Scientist: The target is a PAS domain-containing protein from Actinomycetes: MFRSFFERSGACVARLDRGMRVVQANPDFLRQFGRSRPDTLGRDLCELLHPDDRPRVAEQLSRVADDPGTRFAERVVLMRRGAPAVTGELTGFGVTDRNGWLDGVVVLVDLDGRGGEAQPAGRLLTEVDARILEGIGAGVSTVQLAATLYLSRGGVEYHVTTLLRRFKVKNRPALISKAYSMGIFRVGSWPPRVLPQFIK

The starting minibinder is: HDDDILEEFYALIENANDEQALASLIIKLLDLQDKAEKALEKAIKKGDPKAPERVARKIKFLEEFLRFLLRALKNIMNRQ

In silico complex, binder last:
Amino acid sequence: MFRSFFERSGACVARLDRGMRVVQANPDFLRQFGRSRPDTLGRDLCELLHPDDRPRVAEQLSRVADDPGTRFAERVVLMRRGAPAVTGELTGFGVTDRNGWLDGVVVLVDLDGRGGEAQPAGRLLTEVDARILEGIGAGVSTVQLAATLYLSRGGVEYHVTTLLRRFKVKNRPALISKAYSMGIFRVGSWPPRVLPQFIK
Amino acid sequence: HDDDILEEFYALIENANDEQALASLIIKLLDLQDKAEKALEKAIKKGDPKAPERVARKIKFLEEFLRFLLRALKNIMNRQ
């Protein structure tokens, strides 16, 4: 399947402004660096690098922003949240629009070796947590979930609160959004189902 | 409007014939990804349980297509 091949291959890309702050990043970038989209956007790209590499890369980023016909490739140590630092290759270049203005500085990141997605990874949900998450995604009430799962309403709320804390989100809509963005739910089907690889 | 997103992808492919053009297409797909992510948040807040799944499908398609374009860009860069 088209999806299965590309998921294993992964490719990280970000677009930067002239201040070298991340203004866009693809989902692979976010997963590999272990940071949410809000935590990533606006961040200086060099904060994701080992301090020893920052001056050299900052200089190269400025150069390609000023001369979009050039590019650079640098071997760097990449700092990730929820995963060990890893070496990789950072390739950067400027991109112009059809009027000749800088449209952005694009950086590609090719991590050495196979790292898992930074967070959350793998088997992180109990069967009960998965069923609760599915029910919330389907719009099932707390009362209906409690009845289906043989829990009190307070028991359901306890699991929801635990899920909110684990995923570092404030409310049920944010939890659902994060579950979709992290690929926890099978897409293309209804009702929502948690993919087995995320269940303990 | 699912058809509109697909038409934008096919138009982007037709223009992917050199490094700068392909990189510009990648930026355009990043814009579409951002818009789709915002649409997901709005769909969830509206409370229609099925709308978020439809938007997530579009997000997954954009993600896979972007991976394809990134690989194509890397191949072009490696030939030079």

All structures and binding outcomes here are computed, and none has been measured.

Does Glu19→Asp + Ile44→Ala + Phe68→Ile leave predicted binding intact?

Colleague: Yes, essentially untouched, so the starting design remains the parent. In the binder's second helix, Asp19 keeps the salt bridge to target Arg71, while Ala44 still meets target Pro173 and Ser177 but not Ile176. In the third helix, Ile68 loses target Phe6. Those lost contacts seem dispensable here.

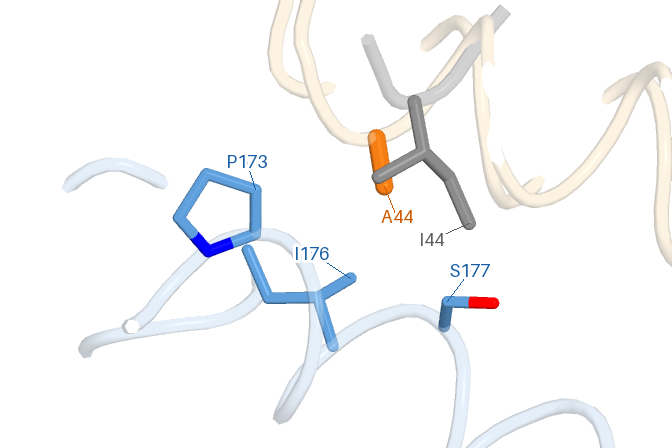
Ile44→Ala beside target Pro173, Ile176 and Ser177, with the old side chain gray, the new one orange and target residues blue. Only one of the repeated predictions is pictured each time, with dashes for its possible hydrogen bonds; the text goes by what most predictions agree on, which may be fewer bonds.

Scientist: What's your verdict on Lys60→Asp + Lys74→Asn: help, hindrance or neither?

Colleague: A predicted hindrance. Both third-helix lysines give way to shorter side chains: position 60 loses target Val187, and 74 stops grazing target Ala11, Leu108 and Asp110. Binder Leu40 and Ile44 also shed contacts. Lost reach or positive charge could be responsible.

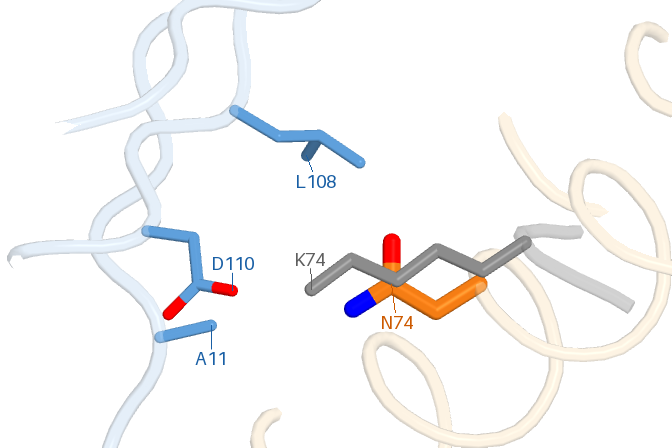
Lys74→Asn near target Ala11, Leu108 and Asp110.

Scientist: Is Ser24→Arg + Ala72→Lys expected to gain affinity?

Colleague: Yes, predicted affinity improves, and this becomes the parent. Ser24, in the second helix, only brushed target Val95 and Thr96; the longer arginine hydrogen-bonds to Thr96, including its backbone. Position 72 has no steady contact either way, so Arg24 is the likelier cause, though it isn't tested alone.

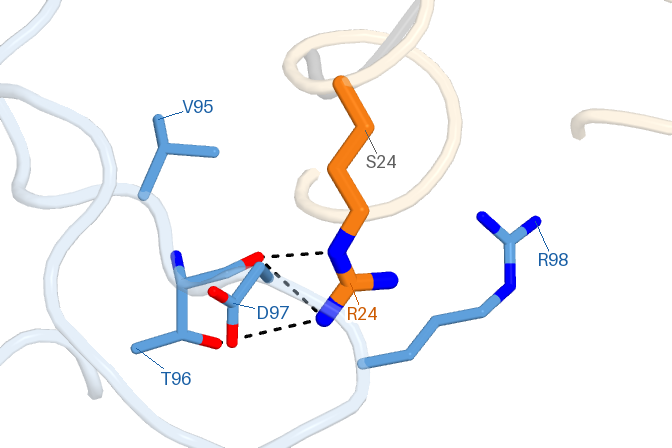
Ser24→Arg beside target Val95, Thr96, Asp97 and Arg98.

Scientist: Does Arg24→Val + Asn75→Asp improve modelled binding, or is it a liability?

Colleague: It's a liability in the model. Valine's side chain cannot hydrogen-bond, so it gives up target Thr96 and merely skims Val95. That fits a need for a long donor here, although Asp75, which stays clear of the target as Asn75 did, also adds negative charge.

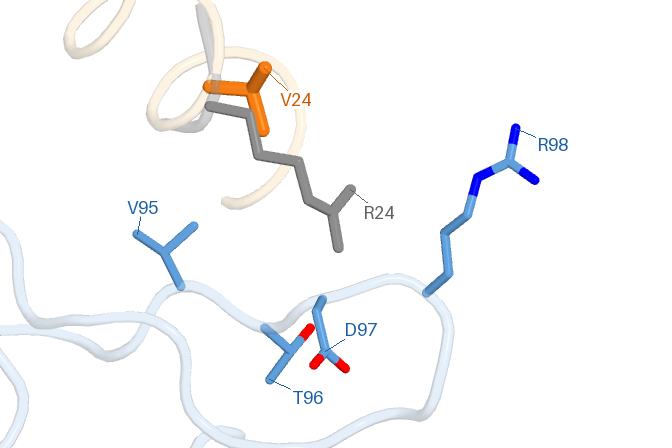
Arg24→Val beside target Val95, Thr96, Asp97 and Arg98.

Scientist: Is Leu30→Val + Glu37→His + Lys60→Val predicted to strengthen or weaken binding?

Colleague: Predicted to weaken it. In the second helix, Val30 retains leucine's contacts with target Gln24, Ala25 and Asn26 and adds Val13, while His37 picks up target Pro27. But Val60 is out of touch with target Val187, and binder Asp34 loses its hydrogen bond to target Gln24. No single swap can be blamed.

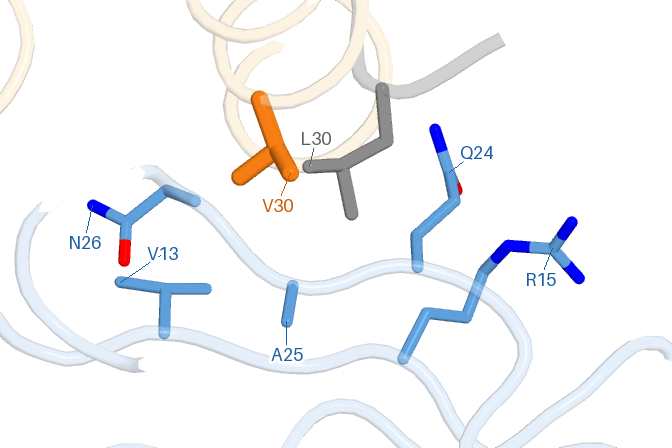
Leu30→Val among target Val13, Gln24, Ala25 and Asn26.

Scientist: Does modelled binding survive Glu19→Asp + Ile44→Val?

Colleague: Yes, about the same, and the parent stays. Asp19 loses the salt bridge to target Arg71 this time, while Val44 keeps target Pro173, Ile176 and Ser177. Apparently that bridge is expendable, and this helical patch accepts a smaller nonpolar group.

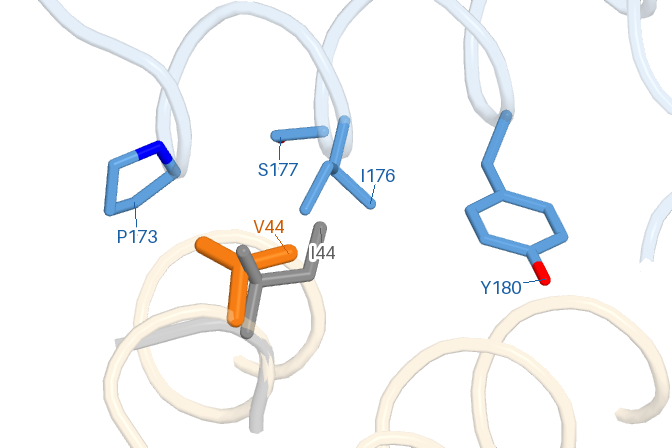
Ile44→Val against target Pro173, Ile176, Ser177 and Tyr180.

Scientist: Would Glu41→Asp + Arg71→Trp help or hinder?

Colleague: Neither, by prediction, so we keep the parent. Position 41 has no steady contact with either residue. Binder Arg71 lightly touched target Phe5, Arg8 and Ser9; the tryptophan instead rests against target Tyr158 in a shifted pose. Binder Ile44 loses target Pro173 and Ile176, so gains and losses may cancel.

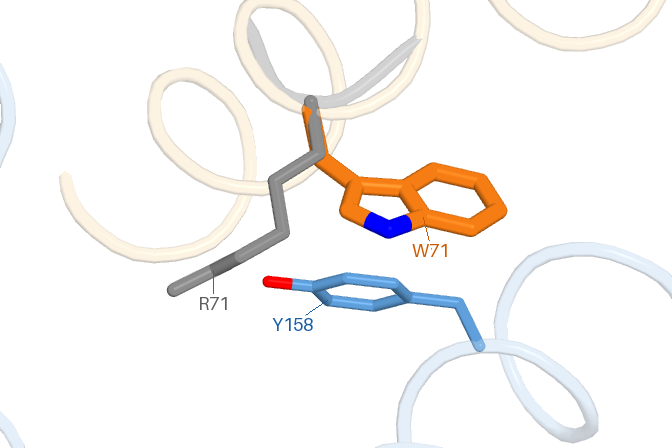
Arg71→Trp near target Tyr158, with the old binder laid onto the new pose.

Scientist: Is Gln20→Ala + Met77→Glu a gain-of-affinity variant?

Colleague: No, predicted affinity falls sharply. Gln20, in the second helix, hydrogen-bonded to the backbone of target Gly94 and Thr96, which alanine's side chain cannot do. Met77, late in the third helix, lay against target Arg71, Thr91, Phe93 and Leu108; glutamate keeps only Arg71, now with a salt bridge. Both ways of gripping the target's sheet probably suffer.

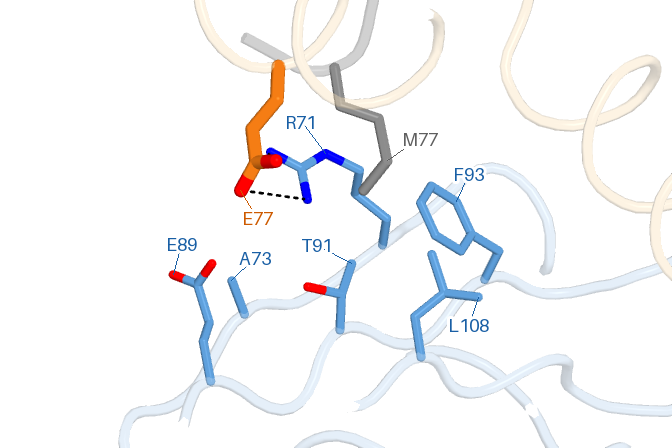
Met77→Glu near target Arg71, Thr91, Phe93 and Leu108.

Scientist: Is Glu63→Arg + Arg67→Ile an improvement or a liability?

Colleague: Neither; it's predicted to be neutral and isn't kept. In the third helix, Glu63 paired with target Arg31, and Arg67 with target Asp28. Now Arg63 takes over Asp28, along with the unfavorable closeness to Arg31, while Ile67 meets target Phe6. It looks like an even trade.

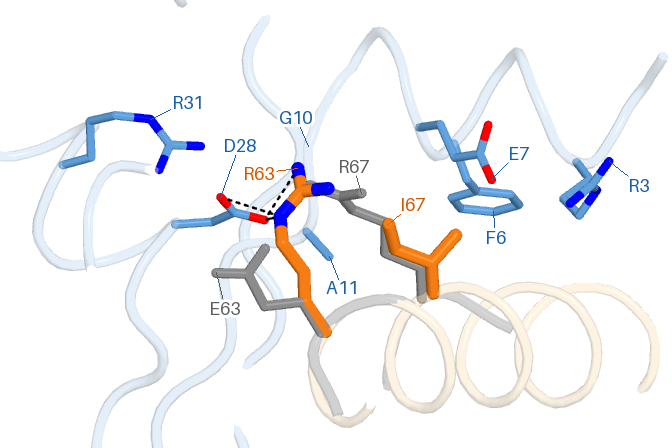
Glu63→Arg + Arg67→Ile near target Phe6, Asp28 and Arg31.

Scientist: Should Leu30→Thr + Glu37→Ser strengthen or weaken binding?

Colleague: It's predicted to weaken it greatly. Thr30 touches the same target residues as leucine, and Ser37, like glutamate, makes only glancing contact. Binder Asp34 again loses its hydrogen bond to target Gln24. The contacts hardly explain so large a drop; perhaps a small, β-branched residue at 30 fits poorly or unsettles the helix.

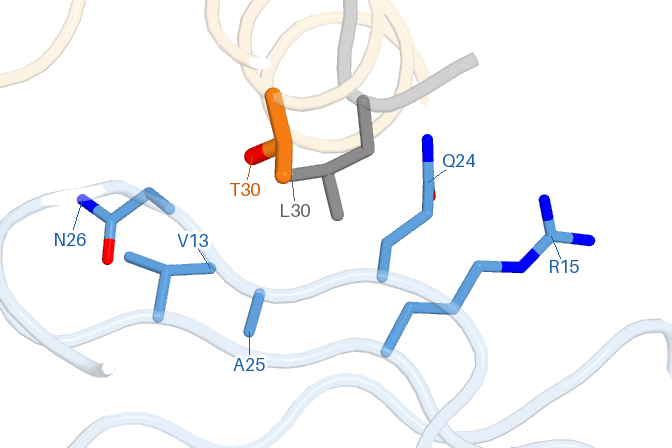
Leu30→Thr among target Val13, Gln24, Ala25 and Asn26.

Scientist: Does Glu37→Ser + Met77→Glu leave binding intact?

Colleague: No, it impairs predicted binding. Ser37 has no steady contact. Glu77 again trades target Thr91, Phe93 and Leu108 for a salt bridge to target Arg71, and sits near the like-charged Glu89. Both variants with Glu77 suggest this spot prefers a nonpolar side chain, though Ser37 may contribute.

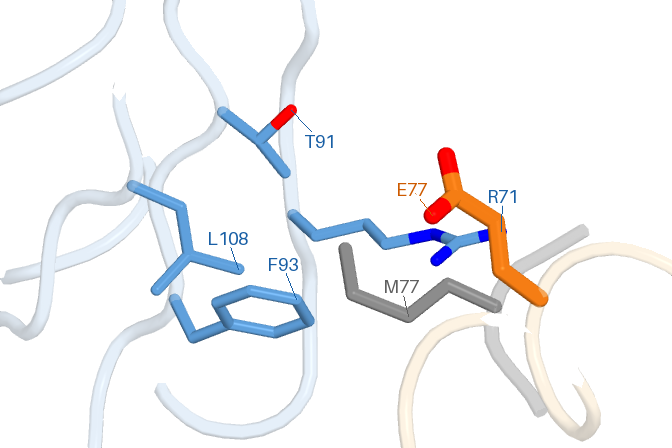
Met77→Glu beside target Arg71, Thr91, Phe93 and Leu108.

Scientist: And your verdict on Ile27→Pro + Arg67→Ile?

Colleague: A predicted help, making this the parent. Binder Ile27 touched target Arg15, Val95 and Val106. Proline keeps Arg15 and gains a backbone hydrogen bond to target Gln24, while binder Arg24 takes up Val95 and Ile26 reaches Phe93 and Val106. Proline usually strains helices, but may reseat this one usefully. Ile67 drops the Asp28 salt bridge and the repulsion from Arg31, meeting target Arg8 and Ser9 instead.

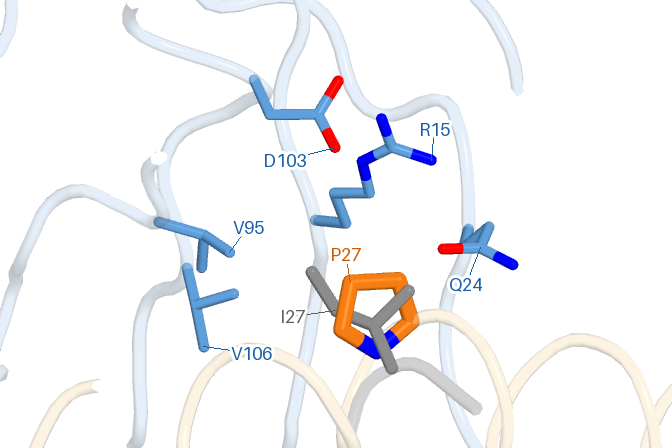
Ile27→Pro near target Arg15, Gln24, Val95 and Val106.

Scientist: Does Ala23→Val + Lys74→His raise affinity?

Colleague: No, predicted affinity is about unchanged, so the parent stands. Val23 adds target Val106 to alanine's Phe93 contact, and His74 goes from grazing target Leu108 to meeting Phe2 and Phe6. Possibly offsetting this, binder Ile26 loses Phe93, and Met77 loses its backbone hydrogen bond to target Arg71.

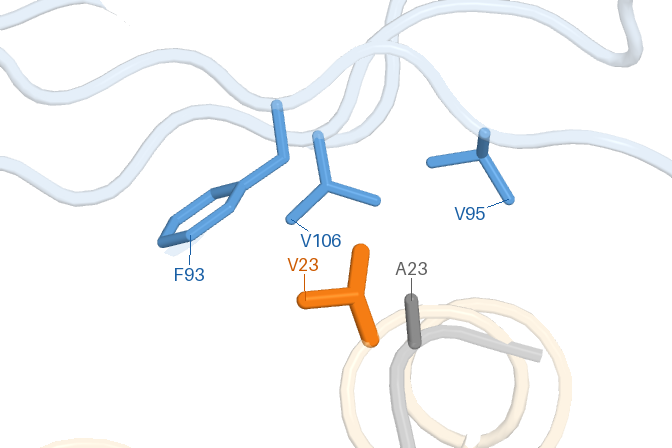
Ala23→Val beside target Phe93, Val95 and Val106.

Scientist: Does Glu63→Arg + Leu66→Met + Arg71→Lys improve binding, or is it a liability?

Colleague: It improves predicted binding and becomes the parent. Glu63 had no steady contact left; arginine forms a salt bridge with target Asp28, though it is near Arg31. Met66 keeps target Val13 but loses Asn26, and binder Lys71 avoids arginine's closeness to target Arg8. Better charge matching is plausible, but Arg63 with Ile67 was neutral earlier, so the other swaps or Pro27 may matter.

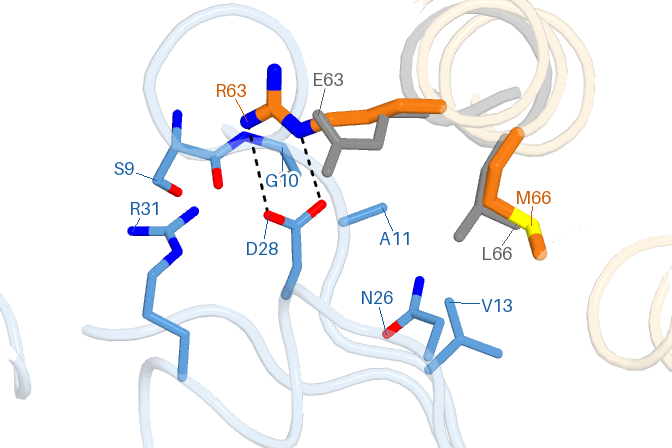
Glu63→Arg + Leu66→Met near target Val13, Asn26, Asp28 and Arg31.

Scientist: Is Asn17→Thr + Pro27→Ile + Asn75→Glu predicted to strengthen or weaken binding?

Colleague: Predicted to weaken it. Loop position 17 and helix position 75 stay clear of the target. Ile27 regains target Val95 and Val106 but forfeits the backbone hydrogen bond to Gln24, while binder Arg24 and Ile26 lose contacts. This supports proline, although an acidic residue at 75 also featured in an earlier loss.

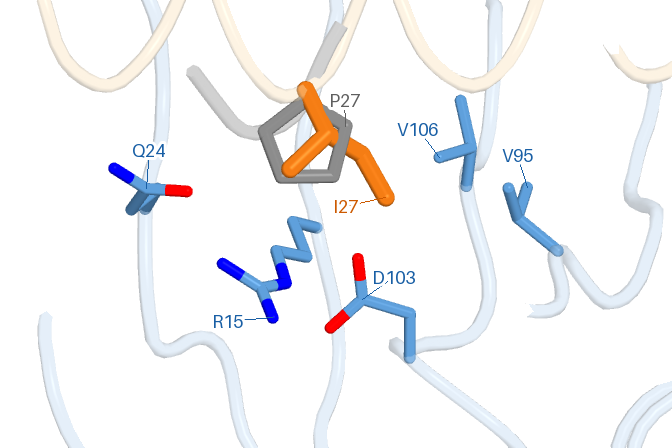
Pro27→Ile near target Arg15, Gln24, Val95 and Val106.

Scientist: Which design comes out best overall?

Colleague: The current parent, with a confidently modelled interface and far better predicted binding than the start. It carries Ser24→Arg + Ile27→Pro + Glu63→Arg + Leu66→Met + Arg67→Ile + Arg71→Lys + Ala72→Lys: HDDDILEEFYALIENANDEQALARLIPKLLDLQDKAEKALEKAIKKGDPKAPERVARKIKFLREFMIFLLKKLKNIMNRQ

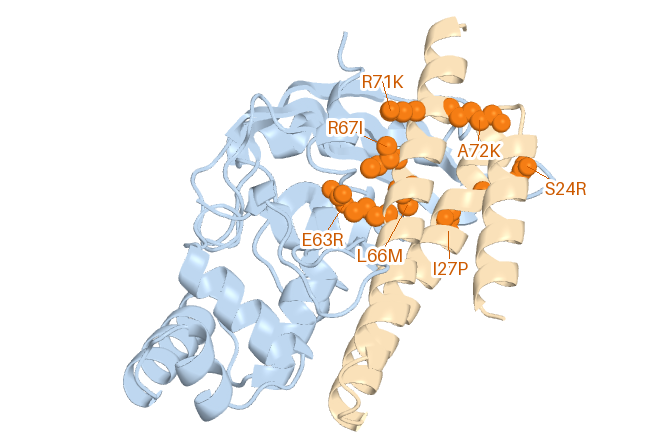
The final complex, with the target pale blue, the binder pale orange and side chains that differ from the start as orange spheres.

Scientist: So what does this target want from a binder?

Colleague: The predictions favor long hydrogen-bond donors, Gln20 and Arg24, along the target's Gly94 to Asp97 stretch, and nonpolar Ala23, Ile26, Leu73 and Met77 around target Phe93. They also favor Pro27 and Leu30 near target Gln24 and, in this setting, Arg63 facing target Asp28, with Met66 and Ile67 against target Val13 and Phe6. Binder Leu40 and Ile44 cover the target's Pro173 to Ser181 helix, where position 44 tolerates smaller nonpolar residues.

They disfavor stripping the donors from 20 or 24, putting valine or threonine at 30, replacing Glu37 or Lys60, and adding acidic residues at 75 or 77. Each swap came with others, so these preferences remain inferences.